Student: The nanobody covers a helical face and a neighbouring loop of a bacterial DUF6876 domain-containing protein.

The target reads: MLTESGLRQFTGTTQWFRHLSGYLYTDGVQYVAEQGGAYWLLDKILFITRAKARLQEFGVWKLSVREDHTAQLVCEDGNYHKLYDEKIDWTDFPLKKIELWFENGVLILPSEH

The starting nanobody reads: QVQLQESGGGLVQAGGSLRLSCAASGYTFSESINGWYRQAPGKEREFVAAIFRNGSTVYADSVKGRFTISRDNAKNTVYLQMNSLKPEDTAVYYCAAWFYRGTSSTQYWGQGTQVTVSS

Here is the predicted structure of the unmutated complex.
Amino acid sequence: MLTESGLRQFTGTTQWFRHLSGYLYTDGVQYVAEQGGAYWLLDKILFITRAKARLQEFGVWKLSVREDHTAQLVCEDGNYHKLYDEKIDWTDFPLKKIELWFENGVLILPSEH
Amino acid sequence: QVQLQESGGGLVQAGGSLRLSCAASGYTFSESINGWYRQAPGKEREFVAAIFRNGSTVYADSVKGRFTISRDNAKNTVYLQMNSLKPEDTAVYYCAAWFYRGTSSTQYWGQGTQVTVSS
Repeated sequence: MLTESGLRQFTGTTQWFRHLSGYLYTDGVQYVAEQGGAYWLLDKILFITRAKARLQEFGVWKLSVREDHTAQLVCEDGNYHKLYDEKIDWTDFPLKKIELWFENGVLILPSEH
Repeated sequence: QVQLQESGGGLVQAGGSLRLSCAASGYTFSESINGWYRQAPGKEREFVAAIFRNGSTVYADSVKGRFTISRDNAKNTVYLQMNSLKPEDTAVYYCAAWFYRGTSSTQYWGQGTQVTVSS
């Protein structure tokens, strides 16, 4: 079960996984994907990043889930400027929000930085 | 076993159009993410487009507005419509499919089809 406390155990990374996009993600991000049913989120983030050069240096990805199961997927630069914004029509992602960072070809949890 | 076969490549003049097809056997595309990559001689393989399980799409900036990825689940076929072709689009185009089963994924690649755009 994906929980906020479970996320905190990922304070560094010991393992990387290759995504179809050619980018990497960490064991912490795999925990989110597996326990949150969120491989779709990894796919969205990493293929969008592969497609758009302005996102490839650094991106802060935020998913916010509403009570009606709609969600908003946003990517910001390190200065809170919005680079990407998409409404997700339905998700059962178990947390109200999650933040993932894309940095140097790797998707990570902020706690793993 | 899954096999992917690209077709529709060829020689075309700049400004022209081609439609690539990628037919699958052994699996249905409705449970997969599908994509197109390309590789020009002496260059690294480059992402072109992807279509997600829910039908939404993403494109590399270099092809957005000119290329369209689509999928016909009844025919187990993914398409890449390429319009307004430029000499820099010359490459071998590869289709790909990815399937997730729990914590694992399986990926499949086609053998490629050559697209040559003459000026």

Tutor: All structures and binding effects here are computed, not measured. Numbering runs sequentially along each chain. Initially, binder Phe47, Ala50, Phe52 and Val58 surround the target's own Phe47, while CDR3 reaches target Leu20, Glu34, Tyr39 and Asp43. Each variant builds on the best design so far, the incumbent.

Student: Tell me what T103Q with T106P does to affinity.

Tutor: Lowers it, in the prediction. In CDR3, Thr103 rests against target Glu34, while Thr106 has no stable partner. The variant cannot be placed reliably, so the cause is unclear.

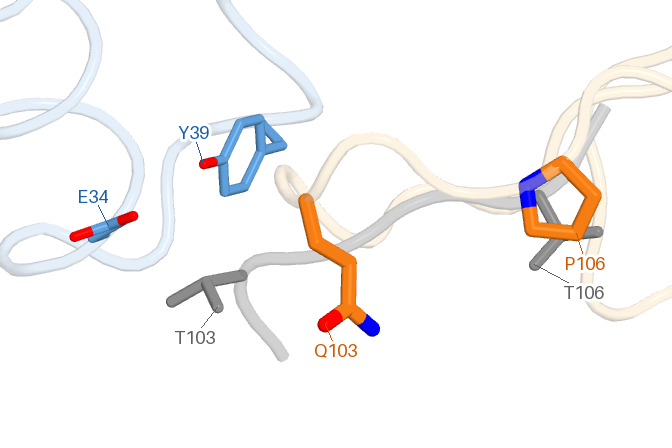
T103Q and T106P overlaid on the earlier pose near target Glu34 and Tyr39, with old side chains gray, new ones orange and target residues blue. The close-ups each come from a single predicted structure, whose polar contacts are dashed; only those that persist from model to model count as bonds in the text.

Student: Label Y100L with T103E as gain, loss or neutral.

Tutor: A predicted loss, with an uncertain pose. Leucine cannot make binder Tyr100's hydrogen bond to target Asp43, and the new glutamate may repel target Glu34.

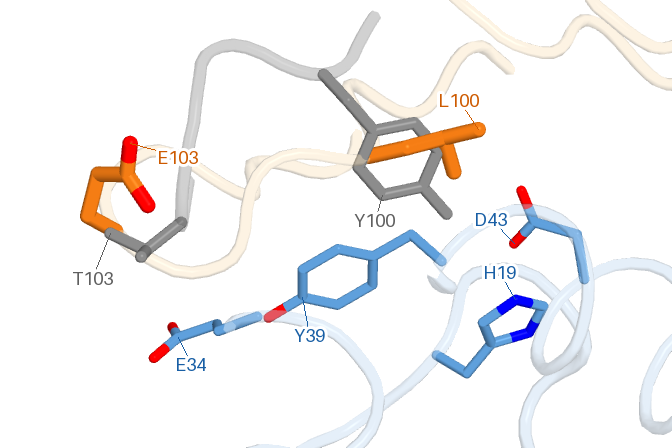
Y100L and T103E with target His19, Glu34, Tyr39 and Asp43.

Student: Is E31S, G102R and T106R a downgrade from the incumbent?

Tutor: Yes, a predicted downgrade. None of these loop positions steadily touches the target beforehand, and no dependable pose emerges afterwards, so contacts offer no explanation.

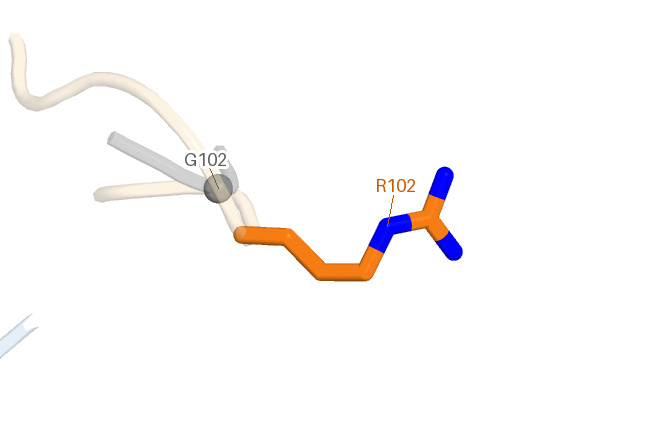
G102R, with no target residue close enough to draw.

Student: What do I33R, F52K and S56K do to affinity?

Tutor: Lower it sharply, as modelled. Binder Ile33 touches target Asp43, Phe52 lies across target Asp43, Lys44 and Phe47, and Ser56 hydrogen-bonds to that lysine. The new pose is unresolved, but lost aromatic packing and added positive charge near target Lys44 could both hurt.

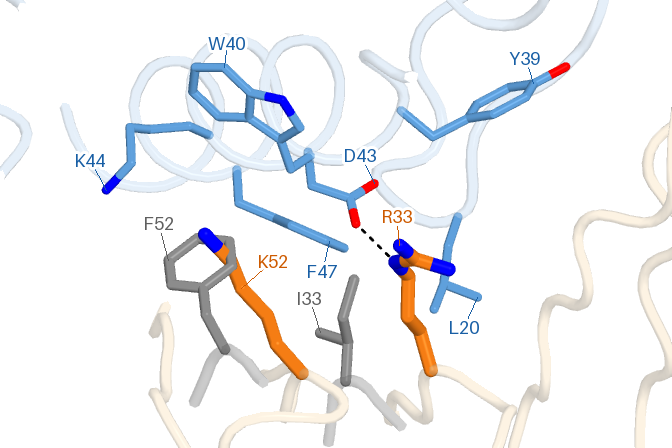
F52K and I33R with target Leu20, Tyr39, Trp40, Asp43, Lys44 and Phe47.

Student: Gain, loss or neutral for I33T, W98R and S104G?

Tutor: A large predicted gain, and the new incumbent. In CDR3, Trp98 leaned on target Leu20, whereas Arg98 reaches target Tyr39 and forms a salt bridge with Asp43. In CDR1, Thr33 keeps target Asp43 and adds Phe47, while binder Gly104 only grazes the surface. Binder Arg53 also picks up target Trp40. Pairing the aspartate's charge plausibly helps, though no substitution is isolated.

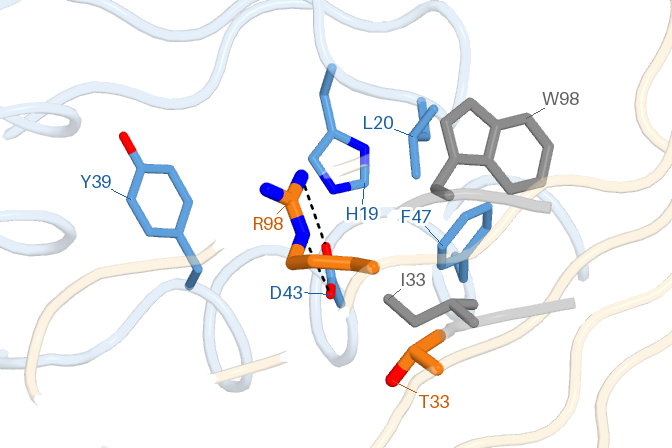
W98R and I33T with target His19, Leu20, Tyr39, Asp43 and Phe47.

Student: Should T33S with F52W count as a downgrade?

Tutor: Yes, a steep one by prediction, with no trustworthy pose. Binder Thr33 and Phe52 both fit against target Asp43 and Phe47. Serine gives up a methyl group, and tryptophan may be too bulky for that space.

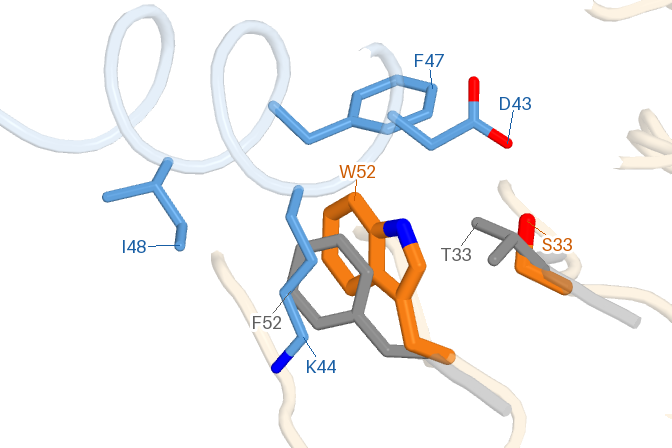
F52W and T33S overlaid on the earlier pose with target Asp43, Lys44, Phe47 and Ile48.

Student: Tell me how N54E, V58Y and R98L affect affinity.

Tutor: They lower predicted affinity greatly. Binder Glu54 gains a salt bridge to target Lys44. However, binder Tyr58 trades valine's contacts with target Phe47 and Ala51 for hydrogen bonds to Tyr84 and Glu86, and binder Leu98 sits on target His19 and Leu20, without the Asp43 salt bridge. The new polar links apparently cannot repay those losses.

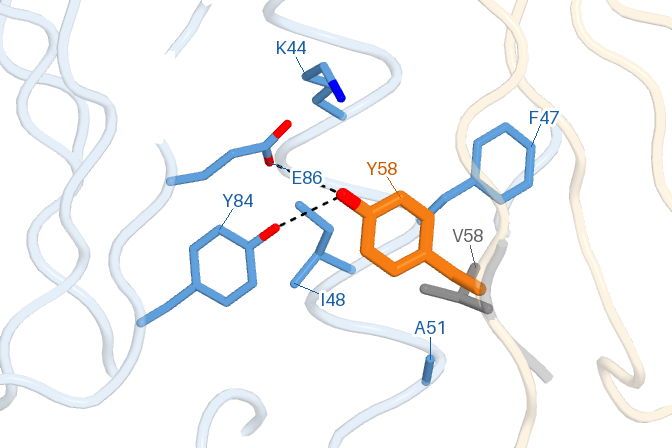
V58Y with target Lys44, Phe47, Ile48, Ala51, Tyr84 and Glu86.

Student: How would you label T57A with Q107N?

Tutor: A computed gain, and both carry forward. Binder Asn107 keeps glutamine's contact with target Leu20 and adds a hydrogen bond to the Arg18 backbone, perhaps because the shorter amide fits better. Binder position 57 has no steady contact either way. Meanwhile, binder Thr33 gains a hydrogen bond to target Asp43, and binder Arg98 shifts its packing to target His19 and Leu20.

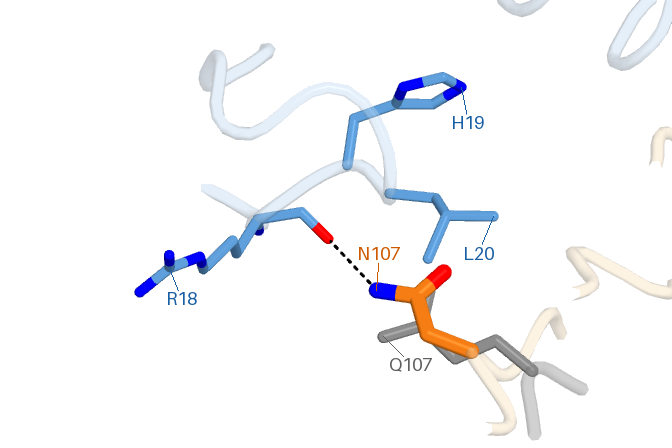
Q107N with target Arg18, His19 and Leu20, the old binder overlaid on the new pose.

Student: Is N54D, Y100I and S105A a step down?

Tutor: No, a predicted upgrade that becomes the incumbent. In CDR2, Asn54 only brushed target Lys44, but Asp54 forms a salt bridge with it, despite target Glu86 nearby. Binder Ile100 and Ala105 stay against target Tyr39, although the old tyrosine's hydrogen bond to target Asp43 goes. Both the charge pair and the more hydrophobic packing may contribute.

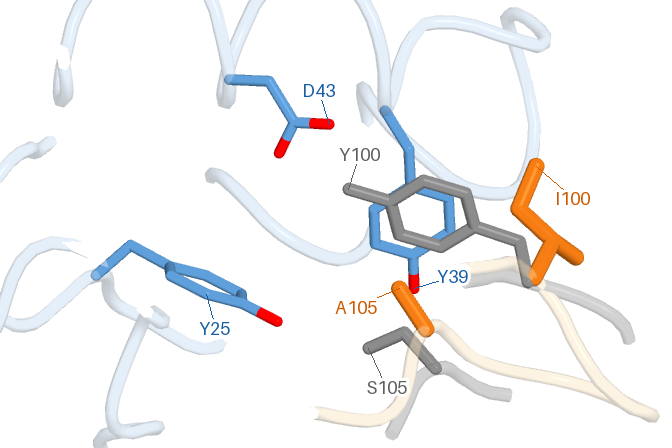
Y100I and S105A with target Tyr25, Tyr39 and Asp43.

Student: What happens to affinity with T33K and F52K?

Tutor: It is predicted to plunge. Binder Thr33 and Phe52 cover target Phe47, a hydrophobic surface that two charged lysines probably suit poorly. There is no reliable pose to confirm that.

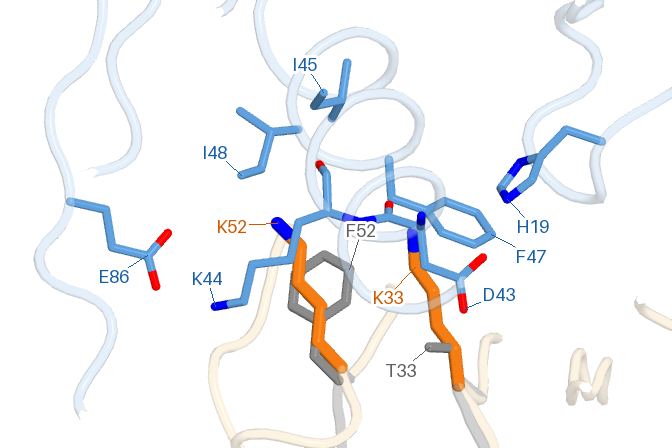
F52K and T33K overlaid on the earlier pose near target Asp43, Lys44, Phe47 and Ile48.

Student: Classify A96L with T103R: gain, loss or neutral?

Tutor: A modelled loss. Binder Leu96 still touches target Leu20, and Arg103 meets target Glu34 and Gln35, where threonine made little contact. Yet hydrogen bonds disappear from binder Arg98 to target Tyr25 and from binder Asn107 to target Arg18, suggesting that the added bulk unsettles CDR3.

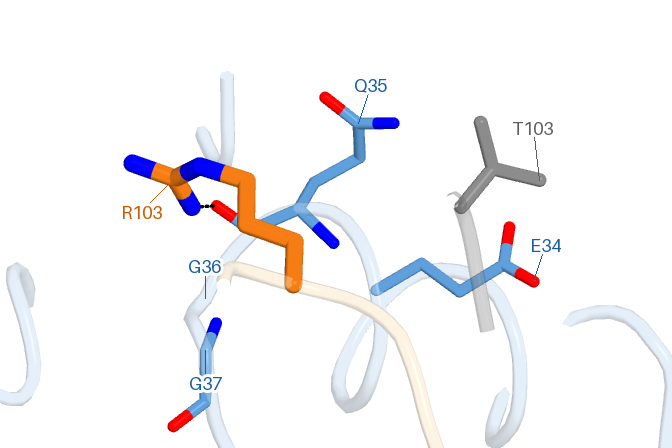
T103R with target Glu34, Gln35, Gly36 and Gly37, the old binder overlaid on the new pose.

Student: Would D54H with Y59I be a downgrade?

Tutor: Yes, in the prediction. Binder His54 loses the salt bridge to target Lys44, while position 59 only skims target Ala51 in either form. The missing charge pair is the likelier cause.

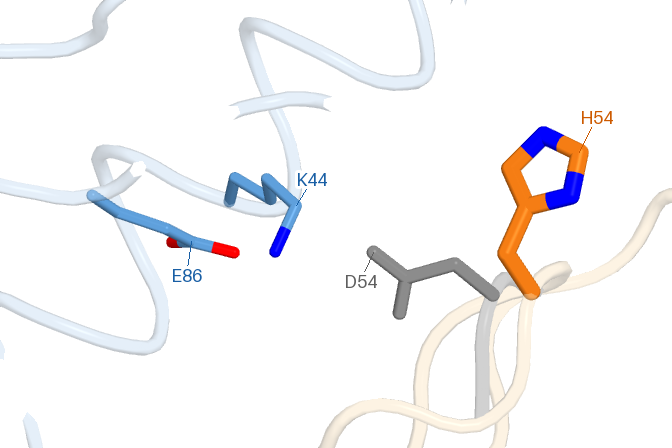
D54H with target Lys44 and Glu86.

Student: Tell me what R53K, A96P and N107S do to affinity.

Tutor: Lower it, as computed. Binder Lys53 lets go of target Trp40, and Ser107 loses the bond to target Arg18. Binder Pro96 still meets target Leu20, but Arg98 leaves target His19 and Leu20. A looser hold on that stretch may explain the decline.

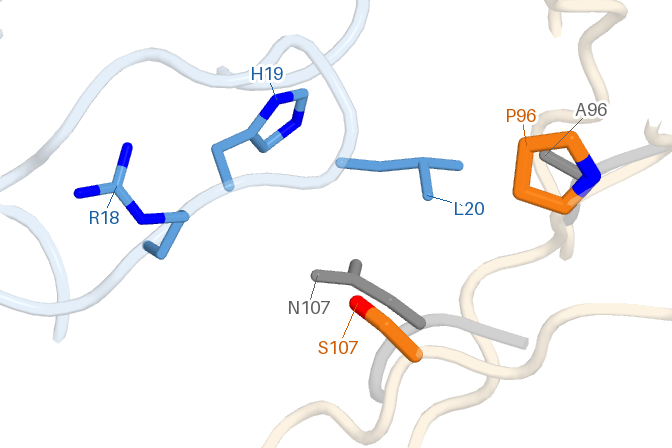
N107S and A96P with target Arg18, His19 and Leu20.

Student: Which label fits R53F, A96V and R98Q?

Tutor: Loss, by prediction. Binder Phe53 and Val96 retain target Trp40 and Leu20, respectively. Binder Gln98, shorter and uncharged, forfeits arginine's salt bridge to target Asp43 and hydrogen bonds to His19 and Tyr25, making it the main suspect.

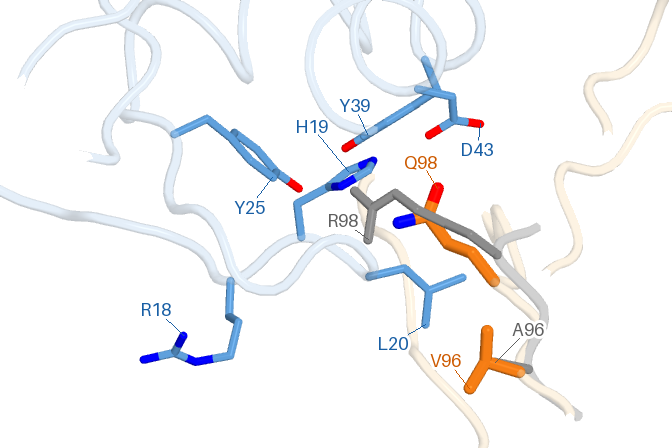
R98Q and A96V with target Arg18, His19, Leu20, Tyr25, Tyr39 and Asp43.

Student: Does T33Y, S56F and Y59L fall below the incumbent?

Tutor: Yes, far below in predicted binding. Binder Tyr33 still touches target Asp43 but loses the hydrogen bond and the contact with target Phe47. Binder Phe56 swaps a hydrogen bond to target Lys44 for packing against Ile48, and binder Asp54's salt bridge goes too. Binder Leu59 remains peripheral. Large rings seem poor replacements for these small polar residues.

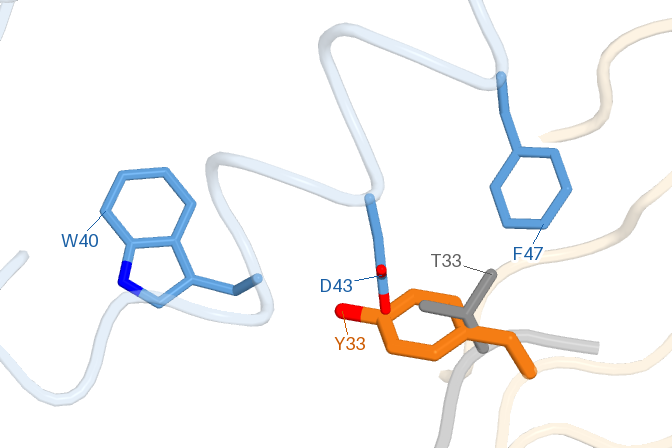
T33Y with target Trp40, Asp43 and Phe47.

Student: What does R53K with G104K do to affinity?

Tutor: Leaves it about unchanged, as modelled, so the incumbent stays. Binder Lys53 loses target Trp40, and Lys104, like glycine, hardly reaches target Tyr39. The tryptophan contact therefore looks dispensable.

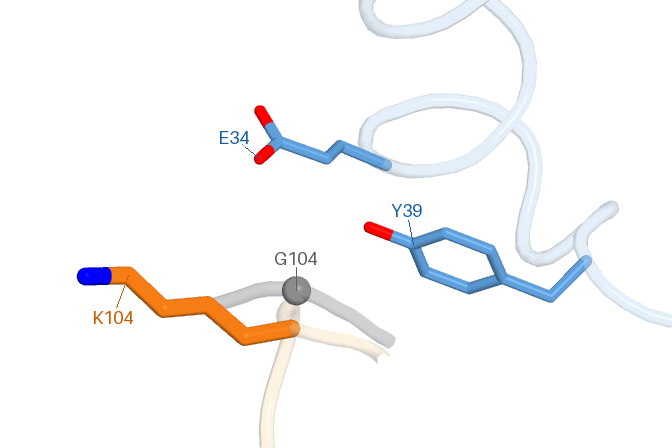
G104K with target Glu34 and Tyr39.

Student: Is A50V with A97I a gain, a loss or neutral?

Tutor: A large predicted loss. Binder position 50 still meets target Phe47, and 97 still grazes target Leu20, so their own contacts explain little. Hydrogen bonds to target Tyr25 and Arg18 vanish elsewhere, perhaps because the larger, branched side chains disturb the fit.

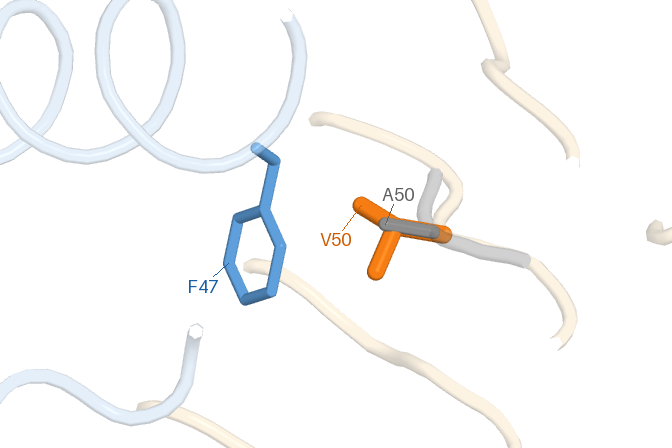
A50V with target Phe47.

Student: Should I consider F52R, R53K and N107D a downgrade?

Tutor: Yes, a severe predicted downgrade, and the nanobody shifts. Of phenylalanine's four partners, binder Arg52 keeps only target Phe47. Binder Lys53 loses target Trp40, Asp107 loses the bond to target Arg18, and binder Thr33 leaves target Asp43. Removing the aromatic anchor may drive the movement.

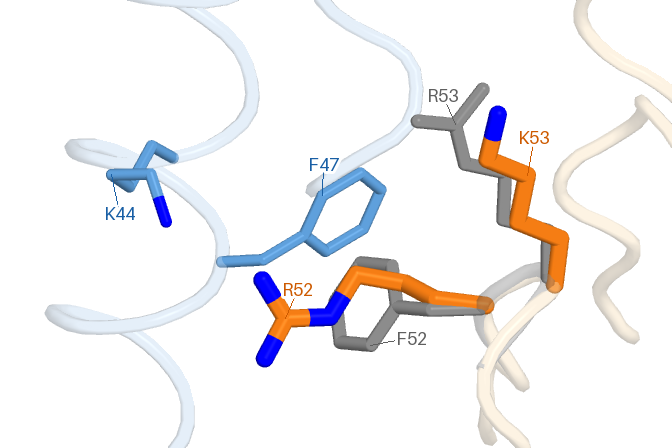
F52R and R53K with target Lys44 and Phe47, the old binder overlaid on the new pose.

Student: How does affinity respond to R53S, A96V and I100V?

Tutor: It is predicted to stay about level, and the incumbent remains. Binder Ser53 gives up target Trp40, while Val96 and Val100 preserve contact with target Leu20 and Tyr39. Modest hydrophobic swaps appear tolerable there.

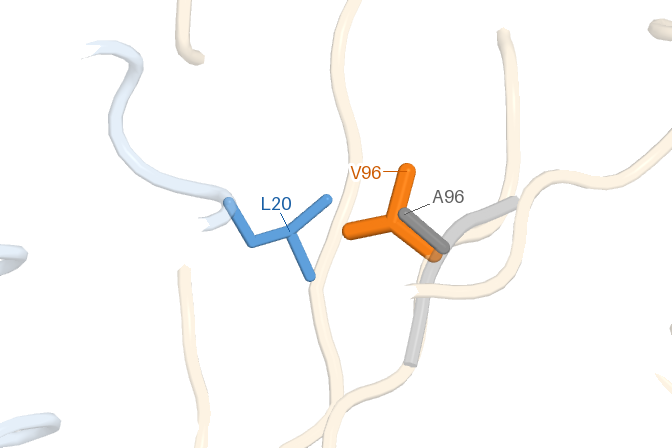
A96V with target Leu20.

Student: Which design is best overall?

Tutor: The one carrying I33T, N54D, T57A, W98R, Y100I, S104G, S105A and Q107N. It is predicted to bind far better than the start, with a confidently modelled interface.

Its sequence is: QVQLQESGGGLVQAGGSLRLSCAASGYTFSESTNGWYRQAPGKEREFVAAIFRDGSAVYADSVKGRFTISRDNAKNTVYLQMNSLKPEDTAVYYCAARFIRGTGATNYWGQGTQVTVSS

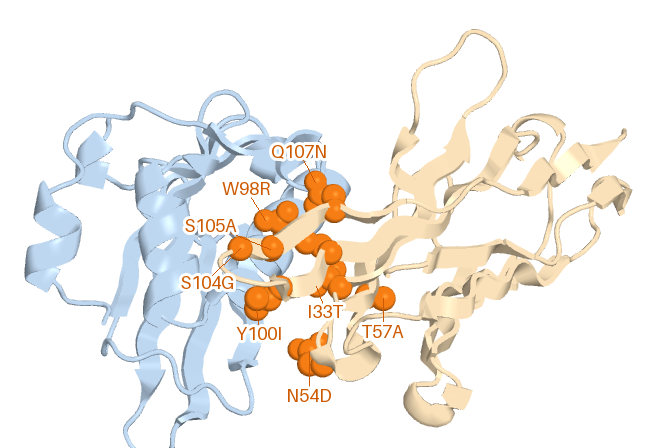
The whole final complex, with the target pale blue, the binder pale orange and side chains that differ from the start as orange spheres.

Student: So what does this target want from a binder?

Tutor: The predictions favor close hydrophobic packing around target Phe47, supplied by binder Phe47, Ala50, Phe52 and Val58. Around that patch they favor matched polar partners: binder Thr33 and Arg98 for target Asp43, binder Asp54 and Ser56 for target Lys44, and binder Asn107 for the backbone of target Arg18. Modest hydrophobic side chains at binder 96 and 100 suit target Leu20 and Tyr39, while binder 53 and 104 seem forgiving.

Because substitutions come in groups, these individual roles are inferences. Still, the predictions argue against positive charge or extra bulk at binder 33, 52 and 56, against enlarging 50 and 97 together, and against giving up the salt bridges at 54 and 98.